# Minibinder design review: a bacterial cystine ABC transporter substrate-binding protein

The binder covered an elongated surface on the bacterial cystine ABC transporter substrate-binding protein. At one end, the binder's N-terminal loop ran across a mix of aromatic side chains, polar groups and exposed backbone. At the other, its helices rested against a target helix bearing leucine, alanine and threonine. All structures and binding outcomes here were predicted by computer, and none came from an experiment.

Target sequence: MSALPKLRVICCDLPAPPLFERDANGERQGYEADVCRLLAAQLGFEVEWAYENWADFYPALHAGRGDFILCGQGISDYRKTLADFTAPYAVFDEAVMVKRGSPIRSVADLVGKRVGAIANSLNMALAETFTGAICVPFGGDSDDVLGDMVQAVRDGNIDAFVDDDVALVPLAEEEDLAIAFSVPTQNRWGIAVDKSRSQWRIEVDTALAALIADGRLQKAWEYWMPGLNYPFSR

Starting binder sequence: ERRRQIQSSSYLPPEELERYEKLIERFKEIVEALENGDEERAEELLDEMSRDDLEVLYELVKGFVDEEHRRVLSFIEKRLE

Each design was compared with its parent, the best design up to that point. All substitutions were in the binder.

## 1. Arg4→Tyr + Glu15→Ile

Arg4, in the N-terminal loop, formed a salt bridge with target Asp143, while Glu15, in helix 1, grazed target Tyr78. The design came out behind in the prediction. Tyr4 lay against target Gly139 and Gly140, and Ile15 found no stable partner. Losing the salt bridge may have hurt, despite a new one between binder Arg19 and target Asp77, but neither substitution was tested alone.

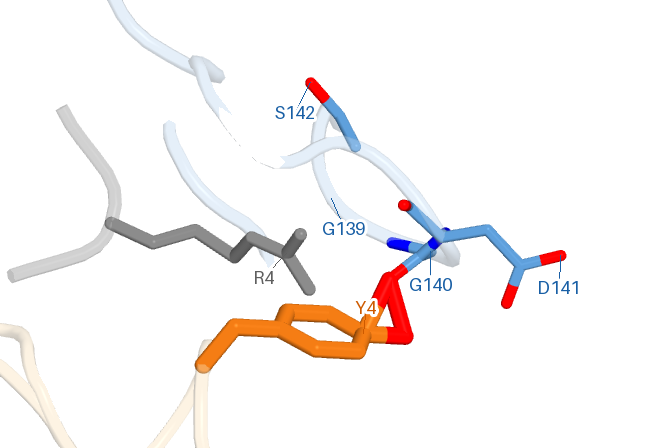
Arg4→Tyr near target Gly139 and Gly140, with the old binder overlaid on the new pose, the old side chain gray, the new one orange and target residues blue. Dashes in these pictures mark polar contacts in a single prediction; the text counts only contacts that most of the models share.

## 2. Tyr11→Glu

Loop residue Tyr11 made only glancing contact with target Trp54, Asn120 and Ser121. With glutamate there, the modelled interaction got weaker. Glu11 brushed target Arg79, Asn120 and Ser121 without forming a salt bridge, so its charge may have lost access to water with little in return.

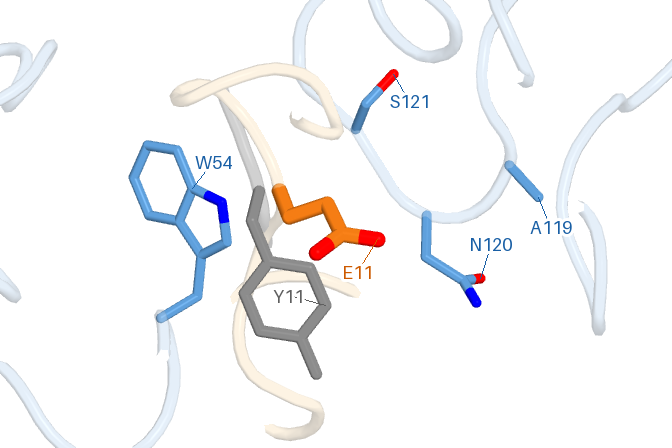
Tyr11→Glu beside target Trp54, Asn120 and Ser121.

## 3. Phe27→Leu

Phe27, in helix 1, rested on target Thr129. The leucine design was a far poorer predicted binder. It could not be placed reliably on the target, leaving no contacts to interpret. The larger, flat ring may have been needed to fill the interface or to brace the binder's own helices.

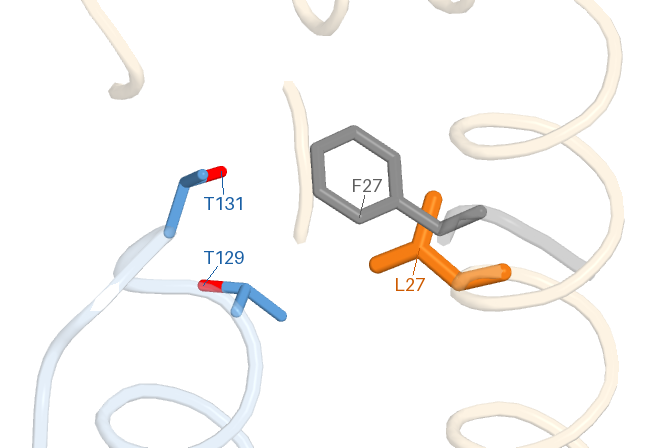
Phe27→Leu with target Thr129 and Thr131.

## 4. Val61→Ile

Val61, in helix 3, also sat against target Thr129. Isoleucine came out ahead in the prediction, and this design became the parent. Ile61 itself only skimmed Thr129. Binder Ile6 gained contact with target Gly139, as did binder Tyr11 with target Tyr78, while binder Glu16 left Tyr78 and binder Leu60 left Thr129. The extra carbon may have adjusted how the binder sat, but the local contacts did not explain the gain.

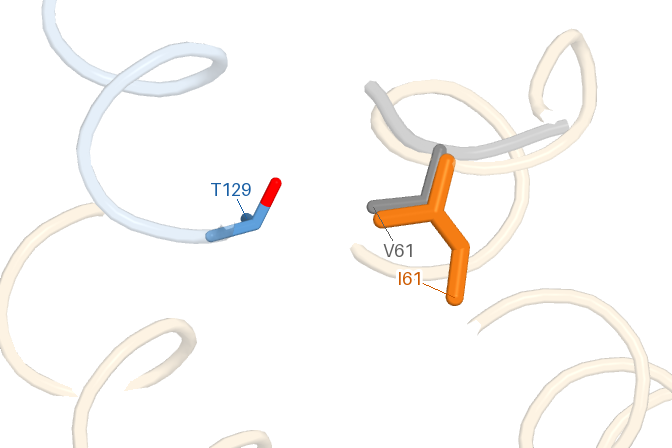
Val61→Ile next to target Thr129.

## 5. Pro13→Tyr + Phe64→Met

Pro13, just before helix 1, leaned on target Tyr78. Phe64, in the loop after helix 3, occupied a hydrophobic patch of target Val107, Leu126, Phe130 and Val183. The modelled interaction got stronger, and both substitutions were carried forward.

Met64 kept the same partners. The pose shifted, and Tyr13 settled against target Trp54, Tyr58 and Arg79, hydrogen bonding to the side chain and backbone of Trp54. Binder Tyr11 gained a backbone hydrogen bond to target Arg79 and binder Glu15 engaged target Tyr78, while binder Ile6, Ser8 and Ser9 gave up contacts. Tyrosine's reach into this aromatic region plausibly helped, although this design could not separate the two substitutions.

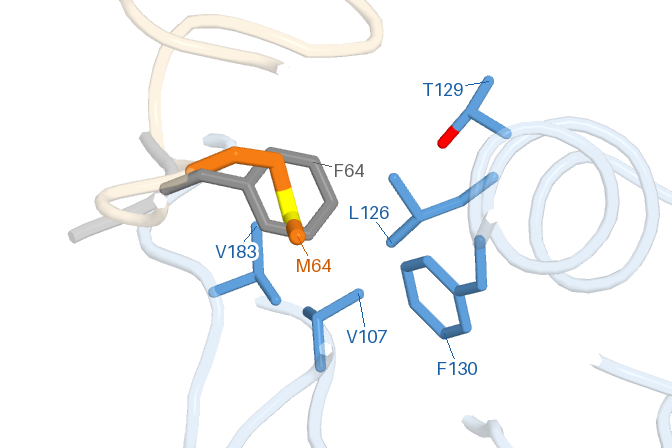
Phe64→Met among target Val107, Leu126, Phe130 and Val183.

## 6. Tyr13→Ser

Tyr13 hydrogen bonded to target Trp54 and lay against Trp54, Tyr58 and Arg79. Serine made the design a poorer predicted binder. Ser13 reached only target Tyr78, the pose moved, and binder Tyr11 and Glu15 lost their recently gained contacts. New backbone hydrogen bonds from binder Ser8 and Ser9 to target Arg79 did not compensate. This isolated substitution showed that Tyr13 mattered to the prediction, probably through bulk that serine lacked.

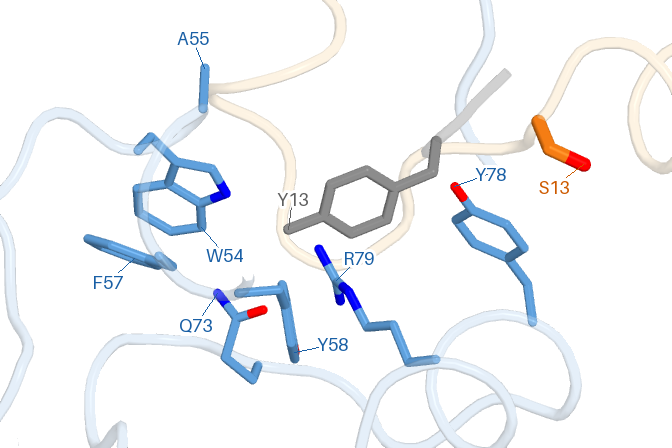
Tyr13→Ser with target Trp54, Tyr58, Tyr78 and Arg79.

## 7. Tyr11→Thr

In this parent, Tyr11 touched target Trp54 and made a backbone hydrogen bond to target Arg79. The prediction hardly moved, and the parent was kept. Thr11 preserved both interactions, suggesting that a smaller neutral side chain could stand in for the ring.

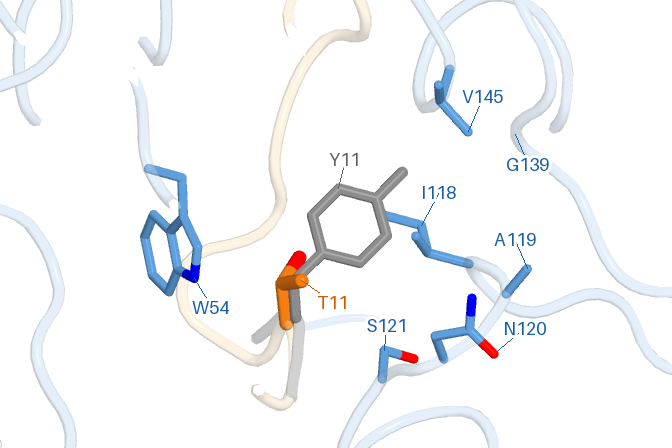
Tyr11→Thr near target Trp54, Asn120 and Ser121.

## 8. Lys28→Arg

Lys28, in helix 1, formed a salt bridge with target Glu128. Arginine came out level in the prediction and was not retained. Arg28 hydrogen bonded to the backbone of Glu128 instead, so one polar contact apparently served as well as the other.

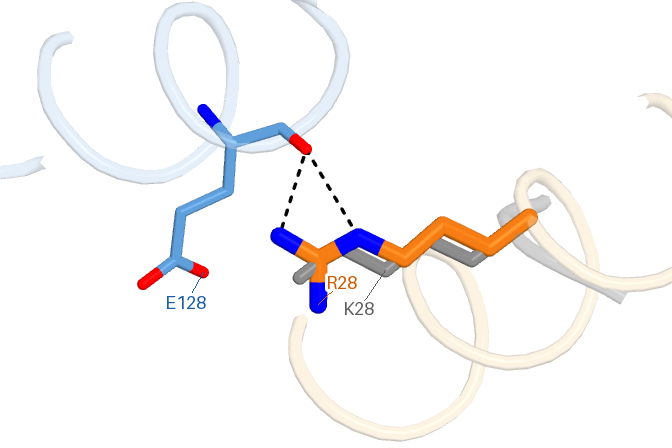
Lys28→Arg beside target Glu128.

## 9. Glu15→Gln

Glu15 lay against target Tyr78 and hydrogen bonded to it. The modelled interaction was essentially unchanged, so the parent stayed. Gln15 did both jobs, which suggested that the contact did not depend on a negative charge.

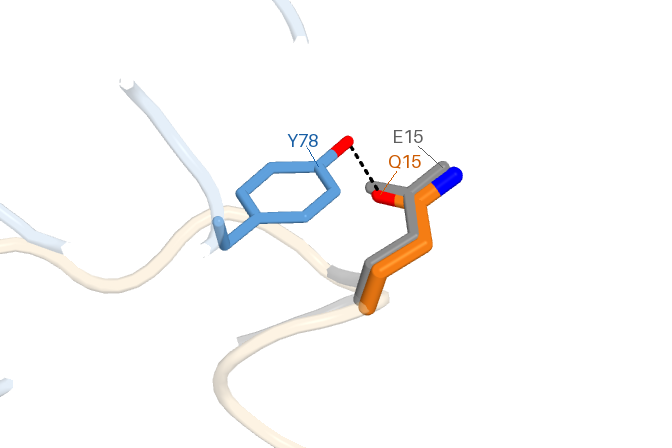
Glu15→Gln beside target Tyr78.

## 10. Arg4→Leu + Tyr13→Pro

Arg4 by now only brushed target Asp141, whereas Tyr13 engaged target Trp54, Tyr58 and Arg79. This pair fell behind the parent in the prediction. Leu4 met target Gly140, and Pro13 returned to target Tyr78. Binder Ser9 and Ser10 gained hydrogen bonds, but binder Tyr11 and Glu15 lost the same contacts as in design 6. That resemblance pointed toward position 13, without excluding a cost from Leu4.

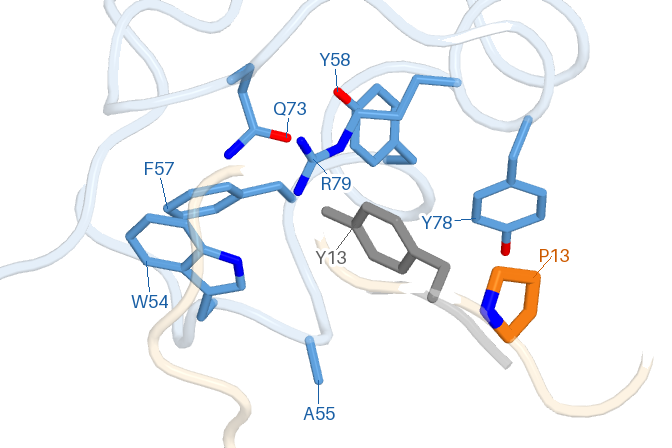
Tyr13→Pro with target Trp54, Tyr58, Tyr78 and Arg79.

## 11. Gln7→Lys + Tyr13→Phe

Loop residue Gln7 grazed target Val145, and Tyr13 supplied ring contacts along with hydrogen bonding to target Trp54. The design was a comparable predicted binder and did not replace the parent. Lys7 skimmed target Trp54 and Ser142. Phe13 lost the hydrogen bonding but nestled among target Trp54, Tyr58, Tyr78, Arg79 and Leu82. Binder Asp52 and Glu55 also no longer sat near the like charge of target Asp77. The hydroxyl seemed dispensable, though these other changes may have offset its loss.

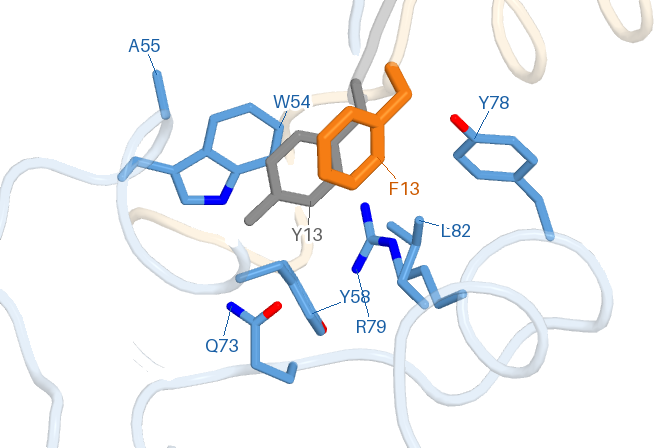
Tyr13→Phe among target Trp54, Tyr58, Tyr78, Arg79 and Leu82.

## 12. Gln5→Pro + Tyr13→Leu

Loop residue Gln5 rested on target Leu14, and Tyr13 on target Trp54, Tyr58 and Arg79. The modelled interaction held steady, and the parent remained. Pro5 lightly touched target Ser142, while Leu13 contacted only target Tyr78. Serine had done the same and fared worse, so the contacts did not explain this result. Leucine's greater hydrophobic bulk may have sufficed, or Pro5 may have compensated.

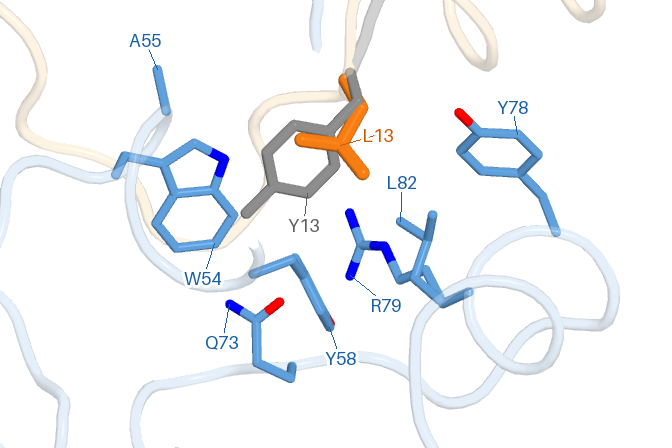
Tyr13→Leu with target Trp54, Tyr58, Tyr78 and Arg79.

## 13. Gln5→Asn + Leu17→Asn

Gln5 contacted target Leu14, and Leu17, in helix 1, lay against target Asn120. The design came out neither ahead nor behind in the prediction and was set aside. Asn5 moved to target Asp143, while Asn17 stayed on Asn120 and added a hydrogen bond. That bond may merely have replaced one to water.

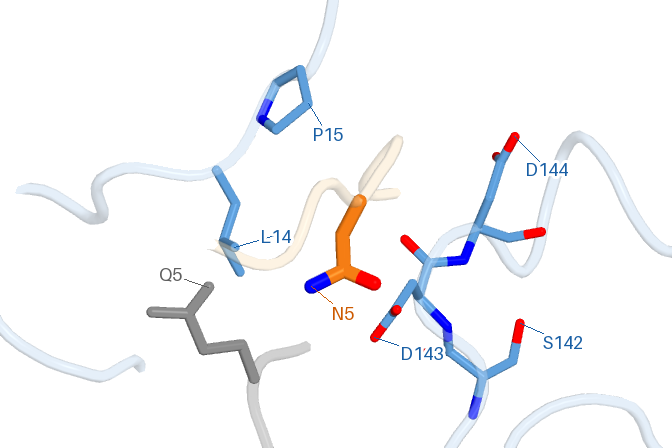
Gln5→Asn near target Leu14 and Asp143, with the old binder overlaid on the new pose.

## 14. Leu17→Val

Leu17 had target Asn120 as its partner. Valine gave a similar predicted binder, leaving the parent in place. Val17 still reached Asn120, so with design 13 this suggested a position tolerant of both shorter and more polar side chains.

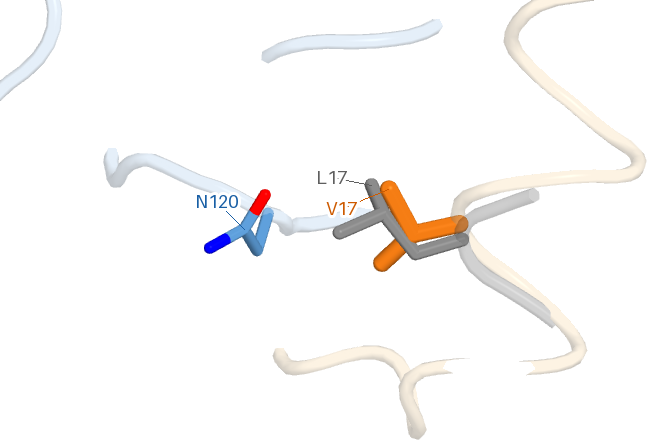
Leu17→Val next to target Asn120.

## 15. Tyr11→Trp + Leu60→Tyr

Tyr11 contacted target Trp54 and Arg79, while Leu60, in helix 3, fitted against target Leu122, Ala125 and Leu126. The modelled interaction got much weaker. Trp11 kept the old contacts. Tyr60 kept its neighbours too, reached target Thr185 and hydrogen bonded to the backbone of Leu122, but binder Lys62 lost its hold on Thr185. Gains elsewhere, including a salt bridge from binder Arg19 to target Asp77, did not rescue the design. Crowding by either enlarged side chain was possible, and neither was isolated.

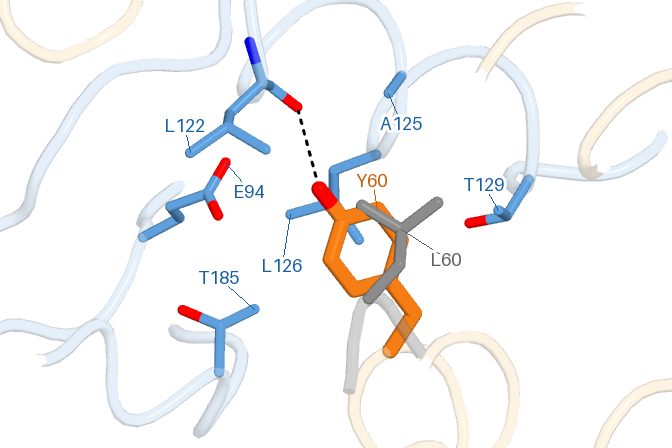
Leu60→Tyr among target Leu122, Ala125, Leu126 and Thr185.

## 16. Tyr13→Asp + Glu68→Asp

Tyr13 sat against target Trp54, Tyr58 and Arg79, and Glu68, in helix 4, hydrogen bonded to target Thr131. The result was a poorer predicted binder. Asp68 kept its hydrogen bond, but Asp13 touched only target Tyr78, and binder Tyr11 and Glu15 again lost contacts. A short, charged residue at position 13 was the likelier cause, although Asp68 could have contributed.

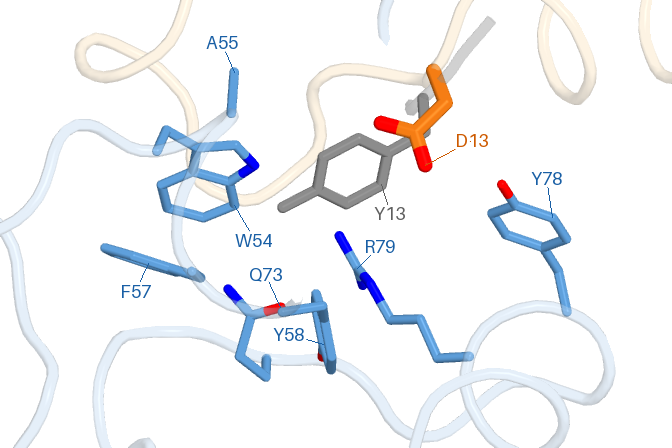
Tyr13→Asp with target Trp54, Tyr58, Tyr78 and Arg79.

## The best design and what the predictions favored

Design 5 was the best overall. It carried Pro13→Tyr + Val61→Ile + Phe64→Met and was a far better predicted binder than the start, with a confidently modelled interface.

Final binder sequence: ERRRQIQSSSYLYPEELERYEKLIERFKEIVEALENGDEERAEELLDEMSRDDLEVLYELIKGMVDEEHRRVLSFIEKRLE

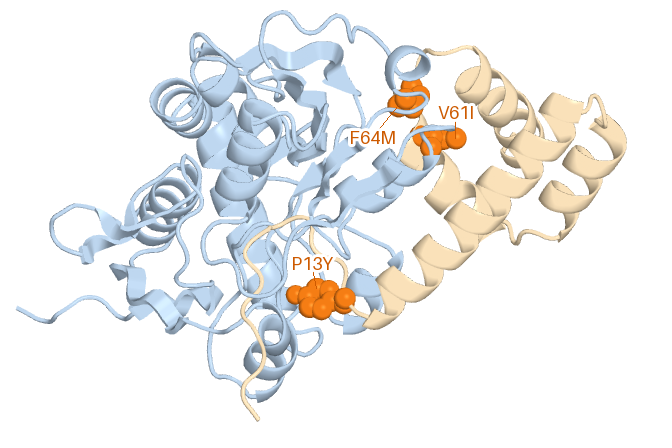
The final complex, with the target pale blue, the binder pale orange and side chains differing from the start as orange spheres.

In the binder's loop, the predictions favored a large, mostly hydrophobic residue at position 13. Tyrosine engaged target Trp54, Tyr58 and Arg79, and phenylalanine and leucine matched it in paired substitutions. Nearby, binder Ser10 and Leu12 paired their backbones with target Leu122 and Asn120, though neither was varied.

Along the target helix from Leu122 to Thr129 and its adjoining hydrophobic patch, the favored binder presented Phe27, Leu60, Ile61 and Met64, with methionine's own contribution unresolved. Threonine at binder position 11, glutamine at 15, valine at 17 and arginine at 28 were tolerated without predicted gain.

The predictions argued against serine at binder position 13, glutamate at 11 and especially leucine at 27. On the less direct evidence of paired substitutions, they also disfavored proline or aspartate at 13, Arg4→Tyr + Glu15→Ile and, most strongly, enlarging positions 11 and 60 together.